The site on this DUF7480 domain-containing protein from Enterobacterales poses a mixed chemical problem. Aromatic and aliphatic side chains, carried on strands and neighboring loops, lie among both acidic and basic groups. A binder has to cover the nonpolar surface while accommodating the charges around it.

Target sequence: MSKYLSLLLPVFLSGCPMGDRFNLYPAQSKVVDGKVCVFFDDNEIVRNESILKIAIWKQGGDDYVYEKSYAYSPLALEAGKCVPGIGEFNFIAGEGYTVLVKTPLNSYRAGFSVWKKGEGIVLKPN

Starting design, a helical minibinder of 78 residues: SLKKMINFILFLYRLSDLRKNARRLIKKAKSKNKRKEILLQAKDEIKDILKETGGVDDPIMISKAEEVYEELKRLVNQ

Co-folded model of the target and the binder:
């Protein structure tokens, strides 16, 4: 009985912000040379962050359609530059997508729908 | 062991915190696509919680994590 009570005390003291990894920060999307480019504003990133994982979800689906871990060889995250690898994914016109970029401390999200425009594409953020 | 008990308490705390945050975000979401997006992110965070607390091999911890995921899935489909 008394061992139960002493085990509960540390739980109360450690409650709070430690578990809030679920917040997503915005990432931006644009078209560069006919390809999707996900990028970040200067102010939001920063410092020496590294990309650990990139995932693409086709909106409406049950799972990611693309997922790649860089945990053993993290990519540099540079403000203003296109995230590597995204432009090589075959985004289908008429579909919506969410791109997630995960770092050790943060998660970033860019959502958009893809529309045909002439021989190329345009994105509508969502 | 003591370490196993501490990890279980941490697991319960993190899973409860995830549940609260995910429910809040799903209820706020303006579209079903946004709710599905939140559900997929919650699935990822649950996997991380299990991995970081040693729960990937613990049937009790797995079962509790699955209960939370199924609750969130039902909320998304309302």
């Amino acid at each position: 009985m008394s061992k139960y009570l002493s085990l509960l005390l540390p739980v109360f003291l450690s409650g709070c912000p430690m578990g809030d990894r679920f917040n997503l920060y915005p990432a931006q999307s644009k078209v560069v040379d006919g390809k999707v480019c996900v990028f970040f504003d200067d102010n939001e990133i920063v410092r020496n962050e590294s990309i650990l994982k990139i995932a693409i979800w086709k909106q409406g689906g049950d799972d990611y359609v693309y997922e790649k871990s860089y945990a053993y060889s993290p990519l540099a995250l540079e403000a203003g530059k296109c995230v590597p690898g995204i432009g090589e994914f075959n985004f289908i016109a008429g579909e919506g997508y969410t791109v997630l970029v995960k770092t050790p401390l943060n998660s970033y999200r860019a959502g958009f729908s893809v529309w045909k425009k002439g021989e190329g594409i345009v994105l509508k953020p969502n | 062991s003591l370490k196993k008990m501490i990890n279980f308490i941490l697991f319960l705390y993190r899973l409860s915190d995830l549940r609260k945050n995910a429910r809040r975000l799903i209820k706020k979401a303006k579209s079903k696509n946004k709710r599905k997006e939140i559900l997929l992110q919650a699935k990822d965070e649950i996997k991380d919680i299990l991995k970081e607390t040693g729960g990937v091999d613990d049937p009790i911890m797995i079962s509790k994590a699955e209960e939370v995921y199924e609750e969130l899935k039902r909320l998304v489909n309302q």

All structures here are computer models, and each effect on binding is a prediction from scoring the modelled interface, with nothing measured.

At the start, binder helix 2 runs across the target's Phe22, Leu24, Trp57 and Tyr64, while helix 1 also meets Phe22. Each variant is built on and compared with the reference, meaning the best design so far. Mutations always refer to the binder.

## Variant 1: Lys36Tyr/Leu40Lys

Lys36Tyr/Leu40Lys is a predicted loss. In the reference, both helix 2 residues rest against the target's Trp57. Lys36 also hydrogen-bonds to the backbone of target Gly60, and Leu40 lies against target Asp63 and Tyr64. The variant cannot be placed reliably, so its contacts are unknown, although putting a charge between aromatic rings is a plausible cost.

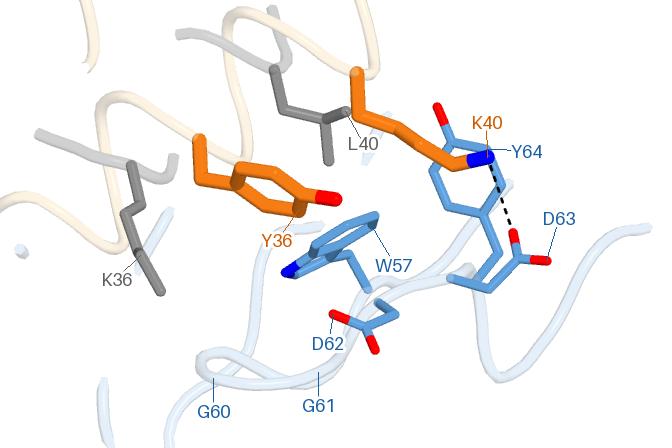
Lys36Tyr/Leu40Lys near target Trp57, Gly60, Asp63 and Tyr64, with old side chains gray, new ones orange and target residues blue. Dashes in these pictures mark polar contacts in a single prediction; some don't hold up in repeat predictions, and the text doesn't count them.

## Variant 2: Arg14Lys

Arg14Lys is predicted to be harmless, with no gain either. On helix 1, lysine keeps a positive charge near the target's Arg21, just as arginine does, so any repulsion presumably persists. The starting design remains the reference.

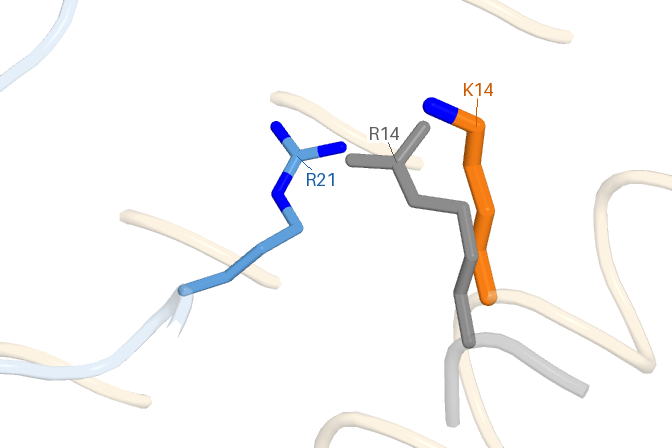
Arg14Lys beside target Arg21.

## Variant 3: Lys34Arg/Gln41Ile

Lys34Arg/Gln41Ile is predicted to bind far more tightly and becomes the reference. In helix 2, Ile41 retains the glutamine's contacts with target Phe22 and Leu24 and also reaches Leu100. Arg34 now lies against the target's Arg109 despite their like charges. Elsewhere, binder Leu18 meets target Phe22, and binder Glu45 gains a salt bridge to target Lys102. Replacing a polar amide with hydrocarbon in a nonpolar patch is an appealing explanation, but neither mutation is tested alone.

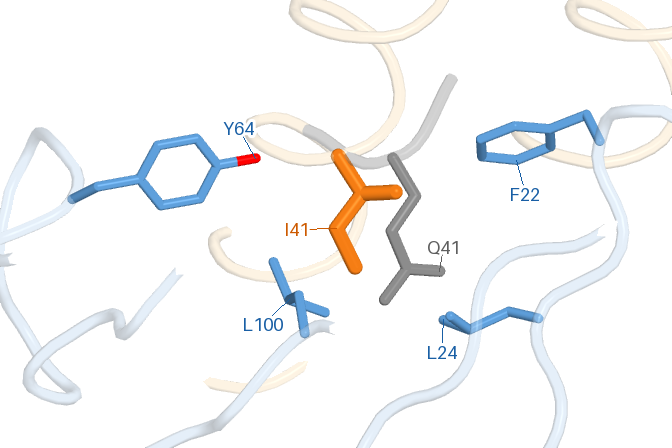
Gln41Ile among target Phe22, Leu24, Tyr64 and Leu100.

## Variant 4: Glu37Asp/Asp44Gln

Glu37Asp/Asp44Gln, both in helix 2, is inferior by the score. The shorter Asp37 still forms a salt bridge with target Arg109 and contacts Trp57 and Thr98. Gln44, however, only grazes the target, giving up the aspartate's salt bridges to Lys53 and Lys102 and its hydrogen bond to Tyr64. Those lost interactions may account for the decline.

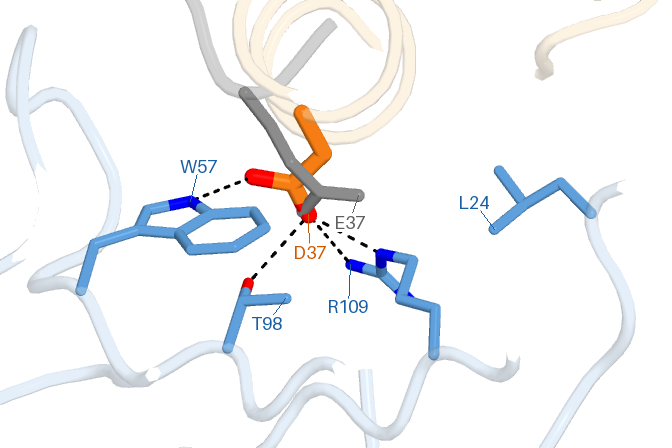
Glu37Asp with target Leu24, Trp57, Thr98 and Arg109.

## Variant 5: Ile9Tyr/Leu40His

Ile9Tyr/Leu40His brings a large predicted loss. Position 9 in helix 1 has little contact with the target before or after. His40 keeps the leucine's target neighbors, Trp57, Asp63 and Tyr64, and adds a hydrogen bond to the Asp62 backbone, while binder Lys36 loses its bond to target Gly60. A polar ring may suit this spot poorly, since burying it means stripping away bound water.

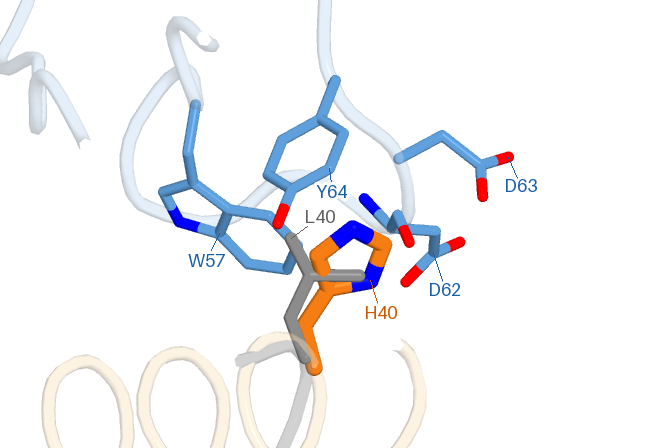
Leu40His with target Trp57, Asp62, Asp63 and Tyr64.

## Variant 6: Lys36Asp/Glu45Ile

Lys36Asp/Glu45Ile scores about level with the reference and is not kept. On helix 2, Asp36 still touches target Trp57 but loses the hydrogen bond to Gly60. Ile45 stays against target Phe22 but gives up salt bridges to Arg21 and Lys102. Either these polar links contribute little overall, or the mutations offset each other.

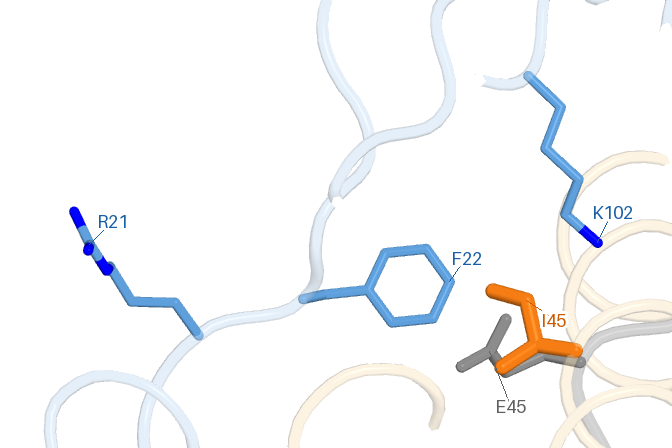
Glu45Ile near target Arg21, Phe22 and Lys102.

## Variant 7: Glu37Tyr/Asp44Tyr

Glu37Tyr/Asp44Tyr is expected to be a much weaker binder. It removes the helix 2 acids that pair with the target's Arg109, Lys53 and Lys102. Modelling yields no dependable arrangement of the complex, so lost charge pairing and excess bulk are only possible causes.

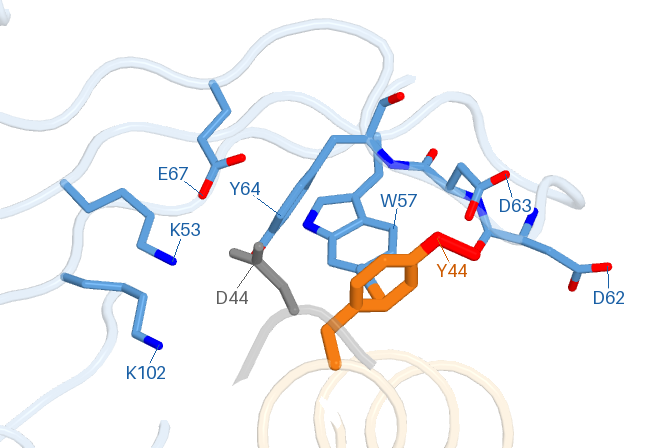
Asp44Tyr amid target Lys53, Trp57, Tyr64, Glu67 and Lys102.

## Variant 8: Asp17Val/Arg34Asp

Asp17Val/Arg34Asp is predicted to be harmful. Val17 in helix 1 settles against target Asp20, which the aspartate only brushes. Asp34 might be expected to attract target Arg109, yet it makes no lasting contact and the arginine's packing disappears. Binder Leu18 and Glu45 also come away from target Phe22, so reduced packing may outweigh any relief of repulsion.

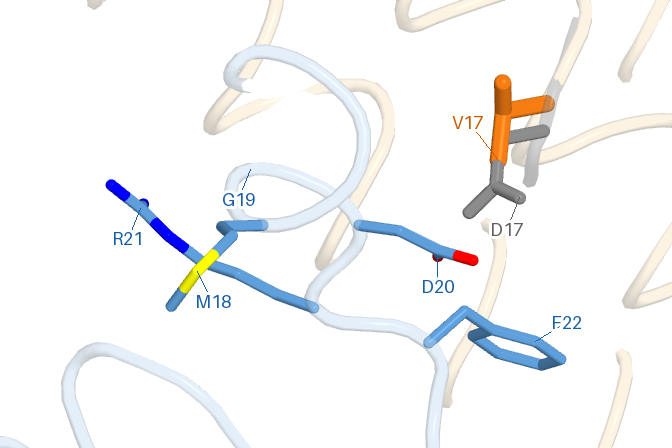
Asp17Val beside the target stretch from Met18 to Phe22.

## Variant 9: Arg34Gln/Asp44Glu

By the score, Arg34Gln/Asp44Glu is far inferior. Gln34 loses touch with target Arg109. Glu44 keeps the salt bridge to target Lys53 but not to Lys102, and it leans on Tyr64 without the former hydrogen bond. The charge at position 44 is unchanged, so the extra methylene may be misplacing the carboxylate, although Gln34 could share the blame.

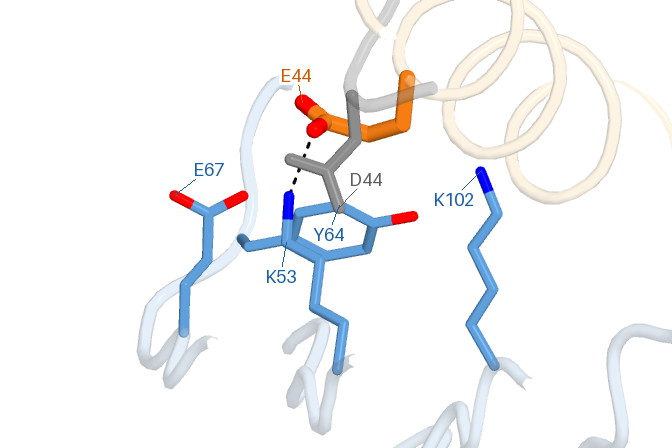
Asp44Glu with target Lys53, Tyr64, Glu67 and Lys102.

## Variant 10: Leu25Ile/Asp44Ile

Leu25Ile/Asp44Ile is predicted to bind more weakly. In helix 1, Ile25 contacts target Phe22 as the leucine does. Ile44 sits against target Lys53 and Tyr64, but its side chain can form neither salt bridges nor hydrogen bonds. Binder Asp48 picks up the pairing with Lys53, apparently without making up the difference.

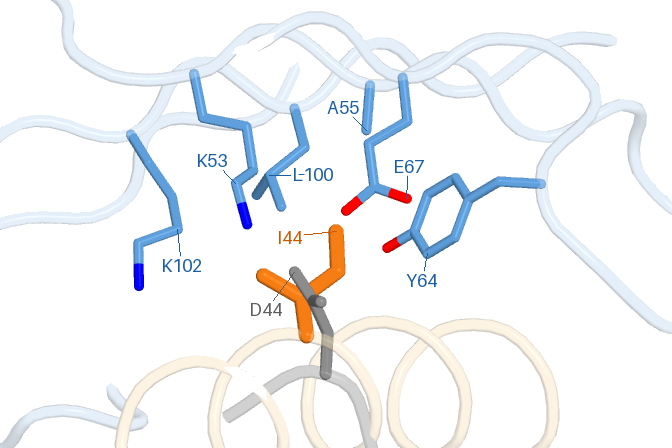
Asp44Ile surrounded by target Lys53, Tyr64, Glu67, Leu100 and Lys102.

## Variant 11: Leu18Gly/Asp44Glu

A large loss is predicted for Leu18Gly/Asp44Glu. Glycine removes most of the contact that Leu18 makes with target Phe22 and may also loosen helix 1. Glu44 again lacks the salt bridge to target Lys102 and the hydrogen bond to Tyr64. Its poor showing with different partner mutations casts suspicion on the longer acid.

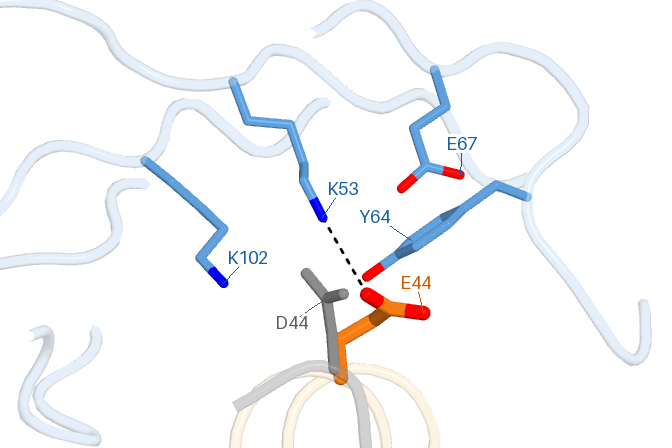
Asp44Glu alongside target Lys53, Tyr64, Glu67 and Lys102.

## Variant 12: Glu37Asp

Glu37Asp alone is predicted to be harmless but offers no advantage, and Glu37 stays. The aspartate preserves the links to target Thr98 and Arg109 and adds a hydrogen bond to Trp57. Nearby packing shifts, with binder Leu40 trading target Asp63 and Tyr64 for Asp62. This neutral result points to Asp44Gln as the likely cause of the loss in variant 4.

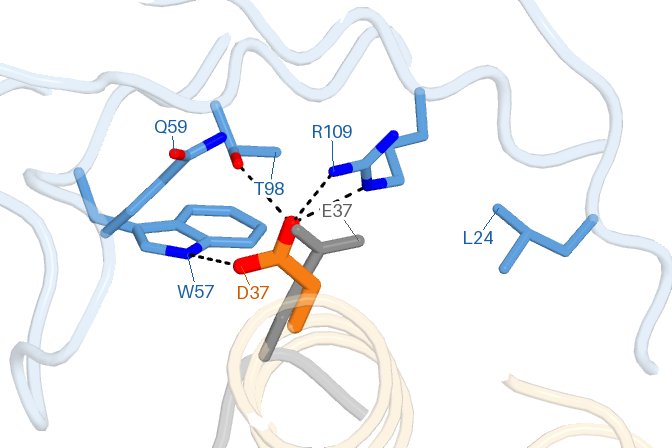
Glu37Asp near target Trp57, Gln59, Thr98 and Arg109.

## Variant 13: Ile41Met/Ala42Tyr

Ile41Met/Ala42Tyr is predicted to bind far more weakly. Of the target residues that Ile41 touches, Met41 retains Leu24 and loses Phe22 and Leu100. Next along helix 2, Tyr42 contacts target Phe22 as the alanine does, while binder Ala22 loses that ring. Flexible methionine may fill the patch less well than branched isoleucine, but this pair cannot separate that from the added bulk of tyrosine.

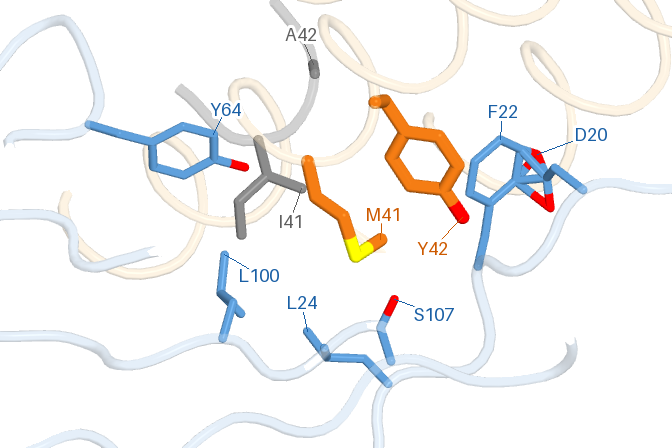
Ile41Met/Ala42Tyr with target Phe22, Leu24, Tyr64 and Leu100.

## Variant 14: Arg34Gln/Asp44Arg

Arg34Gln/Asp44Arg is expected to be a weaker binder. Gln34 again leaves target Arg109. Arg44 finds salt bridges to target Asp63 and Glu67, but abandons the aspartate's lysine pairings and puts positive charge near Lys53. The loss is smaller than in variant 9, which shares Gln34 and keeps an acid at 44, so charge alone does not seem to explain this position.

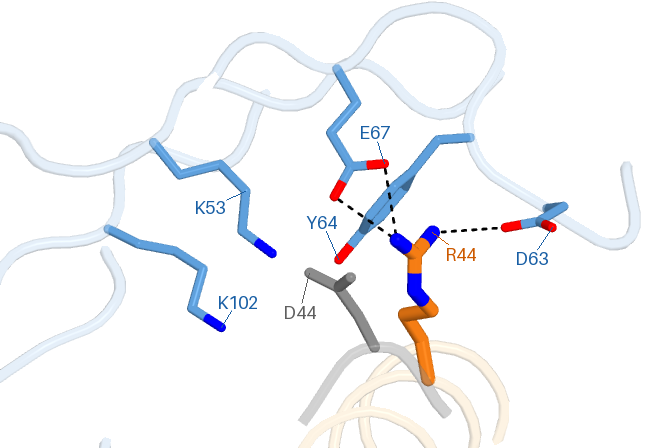
Asp44Arg among target Lys53, Asp63, Tyr64, Glu67 and Lys102.

## Variant 15: Leu18Asp/Asp44Pro

Leu18Asp/Asp44Pro is predicted to be very harmful. Asp18 only skims target Asp20 and Phe22, in place of the leucine's nonpolar contact with the ring. Pro44 scarcely reaches target Lys53, and binder Asp48 loses its salt bridge to Lys102. Both helices thus give up interactions, and proline may additionally distort helix 2.

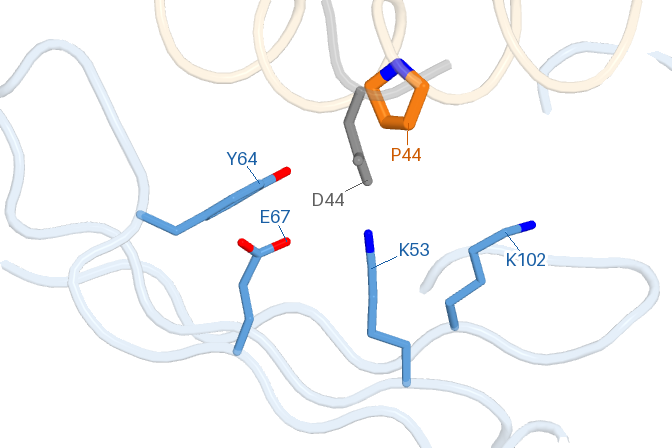
Asp44Pro with target Lys53, Tyr64, Glu67 and Lys102.

## Variant 16: Leu18Tyr

Leu18Tyr on its own is a predicted loss. The tyrosine still lies against target Phe22, but binder Ala22, a turn further along helix 1, no longer does. Leucine's size and shape probably fit this shared surface better than a large rigid ring.

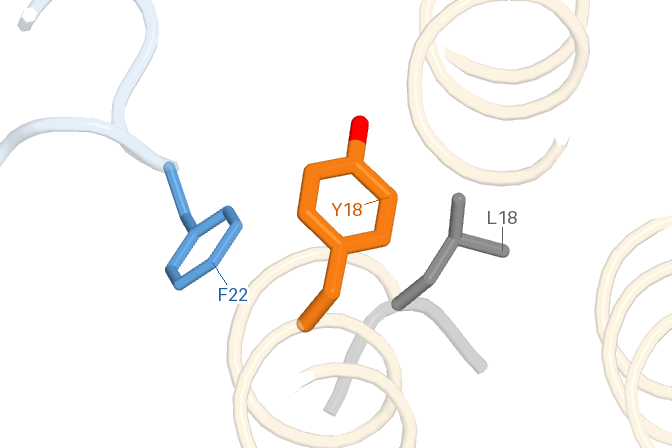
Leu18Tyr beside target Phe22.

## Variant 17: Asp48His

Asp48His leaves the score essentially unchanged and is not carried forward. The salt bridge from helix 2 to target Lys102 disappears, and histidine makes no consistent contact in its place. That bridge appears dispensable, perhaps because binder Asp44 and Glu45 already engage the same lysine.

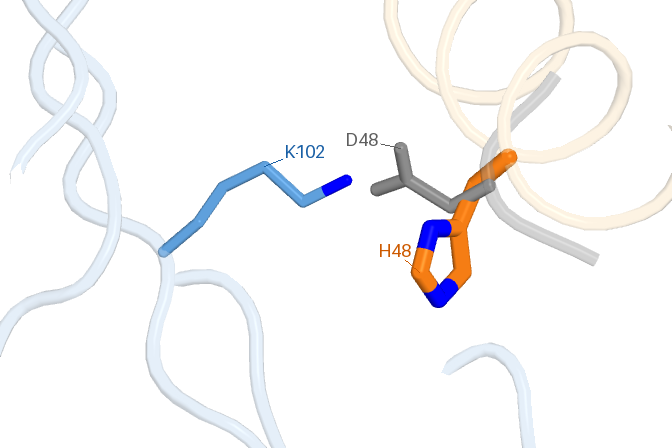
Asp48His near target Lys102.

## Variant 18: Arg14Tyr

Arg14Tyr is a predicted gain and becomes the reference. Where arginine holds a like charge near target Arg21, tyrosine lies against that side chain. Other contacts follow: binder Asp17 hydrogen-bonds to the Arg21 backbone, binder Ile49 touches the same residue, and binder Leu25 reaches target Leu24. Since lysine here makes no difference, the benefit plausibly comes from removing the charge, adding a ring, or both.

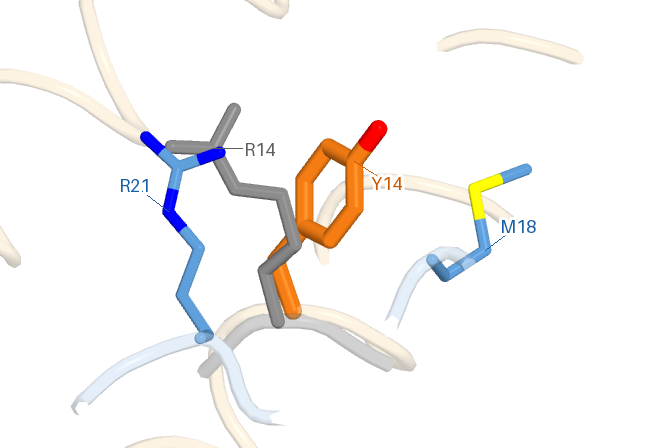
Arg14Tyr with target Met18 and Arg21.

## Variant 19: Asp17Ser/Ala42Tyr

Asp17Ser/Ala42Tyr is superior by the score, and both mutations are kept. Ser17 removes a negative charge near target Asp20 and exchanges the aspartate's contacts with Asp20 and Arg21 for Phe22. Tyr42 both rests on target Phe22 and hydrogen-bonds to its backbone. Binder Tyr14 shifts from target Arg21 to Phe22, while binder Asn21 and Ala22 stop packing there and Asn21 instead bonds to the backbone of both target residues.

Ala42Tyr also appears in the large loss of variant 13. The contrast suggests that Ile41Met is at fault there, or that Tyr42 depends on the altered helix 1.

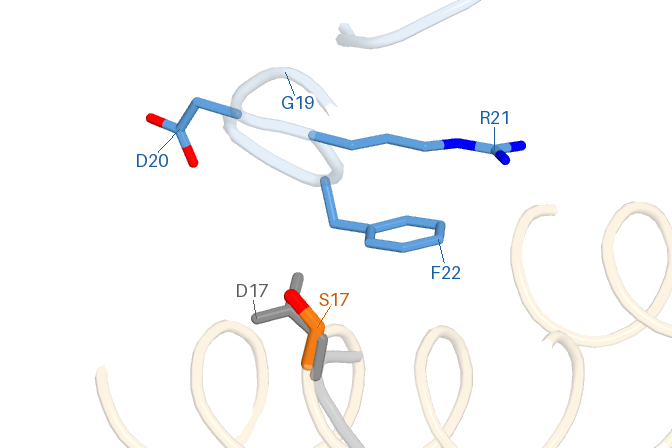
Asp17Ser beside target Gly19, Asp20, Arg21 and Phe22.

## The resulting design

The best design is variant 19, which carries Arg14Tyr/Asp17Ser/Lys34Arg/Gln41Ile/Ala42Tyr relative to the start. It is predicted to bind far more tightly than the starting design, and its interface is modelled with confidence.

Final sequence: SLKKMINFILFLYYLSSLRKNARRLIKKAKSKNRRKEILLIYKDEIKDILKETGGVDDPIMISKAEEVYEELKRLVNQ

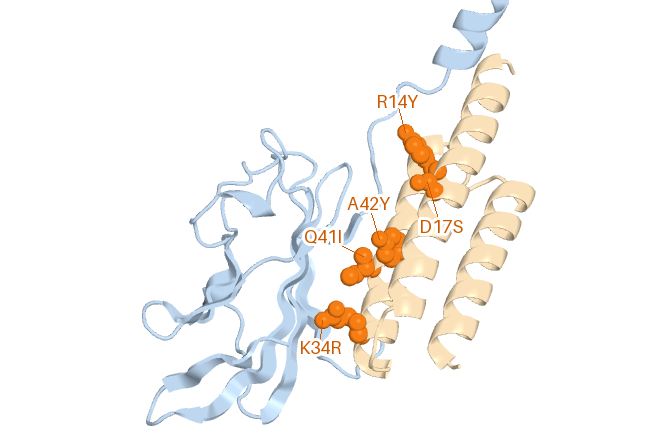
The whole final complex, with the target pale blue, the binder pale orange and side chains that differ from the start as orange spheres.

## What the predictions favor

Along binder helix 2, the predictions favor aliphatic side chains at the center: Leu40 against target Trp57 and Tyr64, and Ile41 against target Leu24 and Leu100. Acids flank them. Position 37 accepts glutamate or aspartate opposite target Arg109, whereas position 44 appears to need the short reach of aspartate beside target Lys53 and Tyr64. Every variant replacing Asp44 scores lower, though each carries another mutation. Arg34 is worth retaining on similarly paired evidence.

Around target Phe22, the predictions favor uncharged side chains that enclose the ring and hydrogen-bond to the nearby backbone: binder Tyr14, Leu18 and Asn21, with Ser17 and Tyr42 supported as a pair. The salt bridges from binder positions 45 and 48 look more open to change.

The choices to avoid, as modelled, are a positive charge at 14, glycine, an acid or a bulky ring at 18, polar residues at 40, and probably glutamine or methionine at 41. At 44, even the conservative step from aspartate to glutamate accompanies large predicted losses.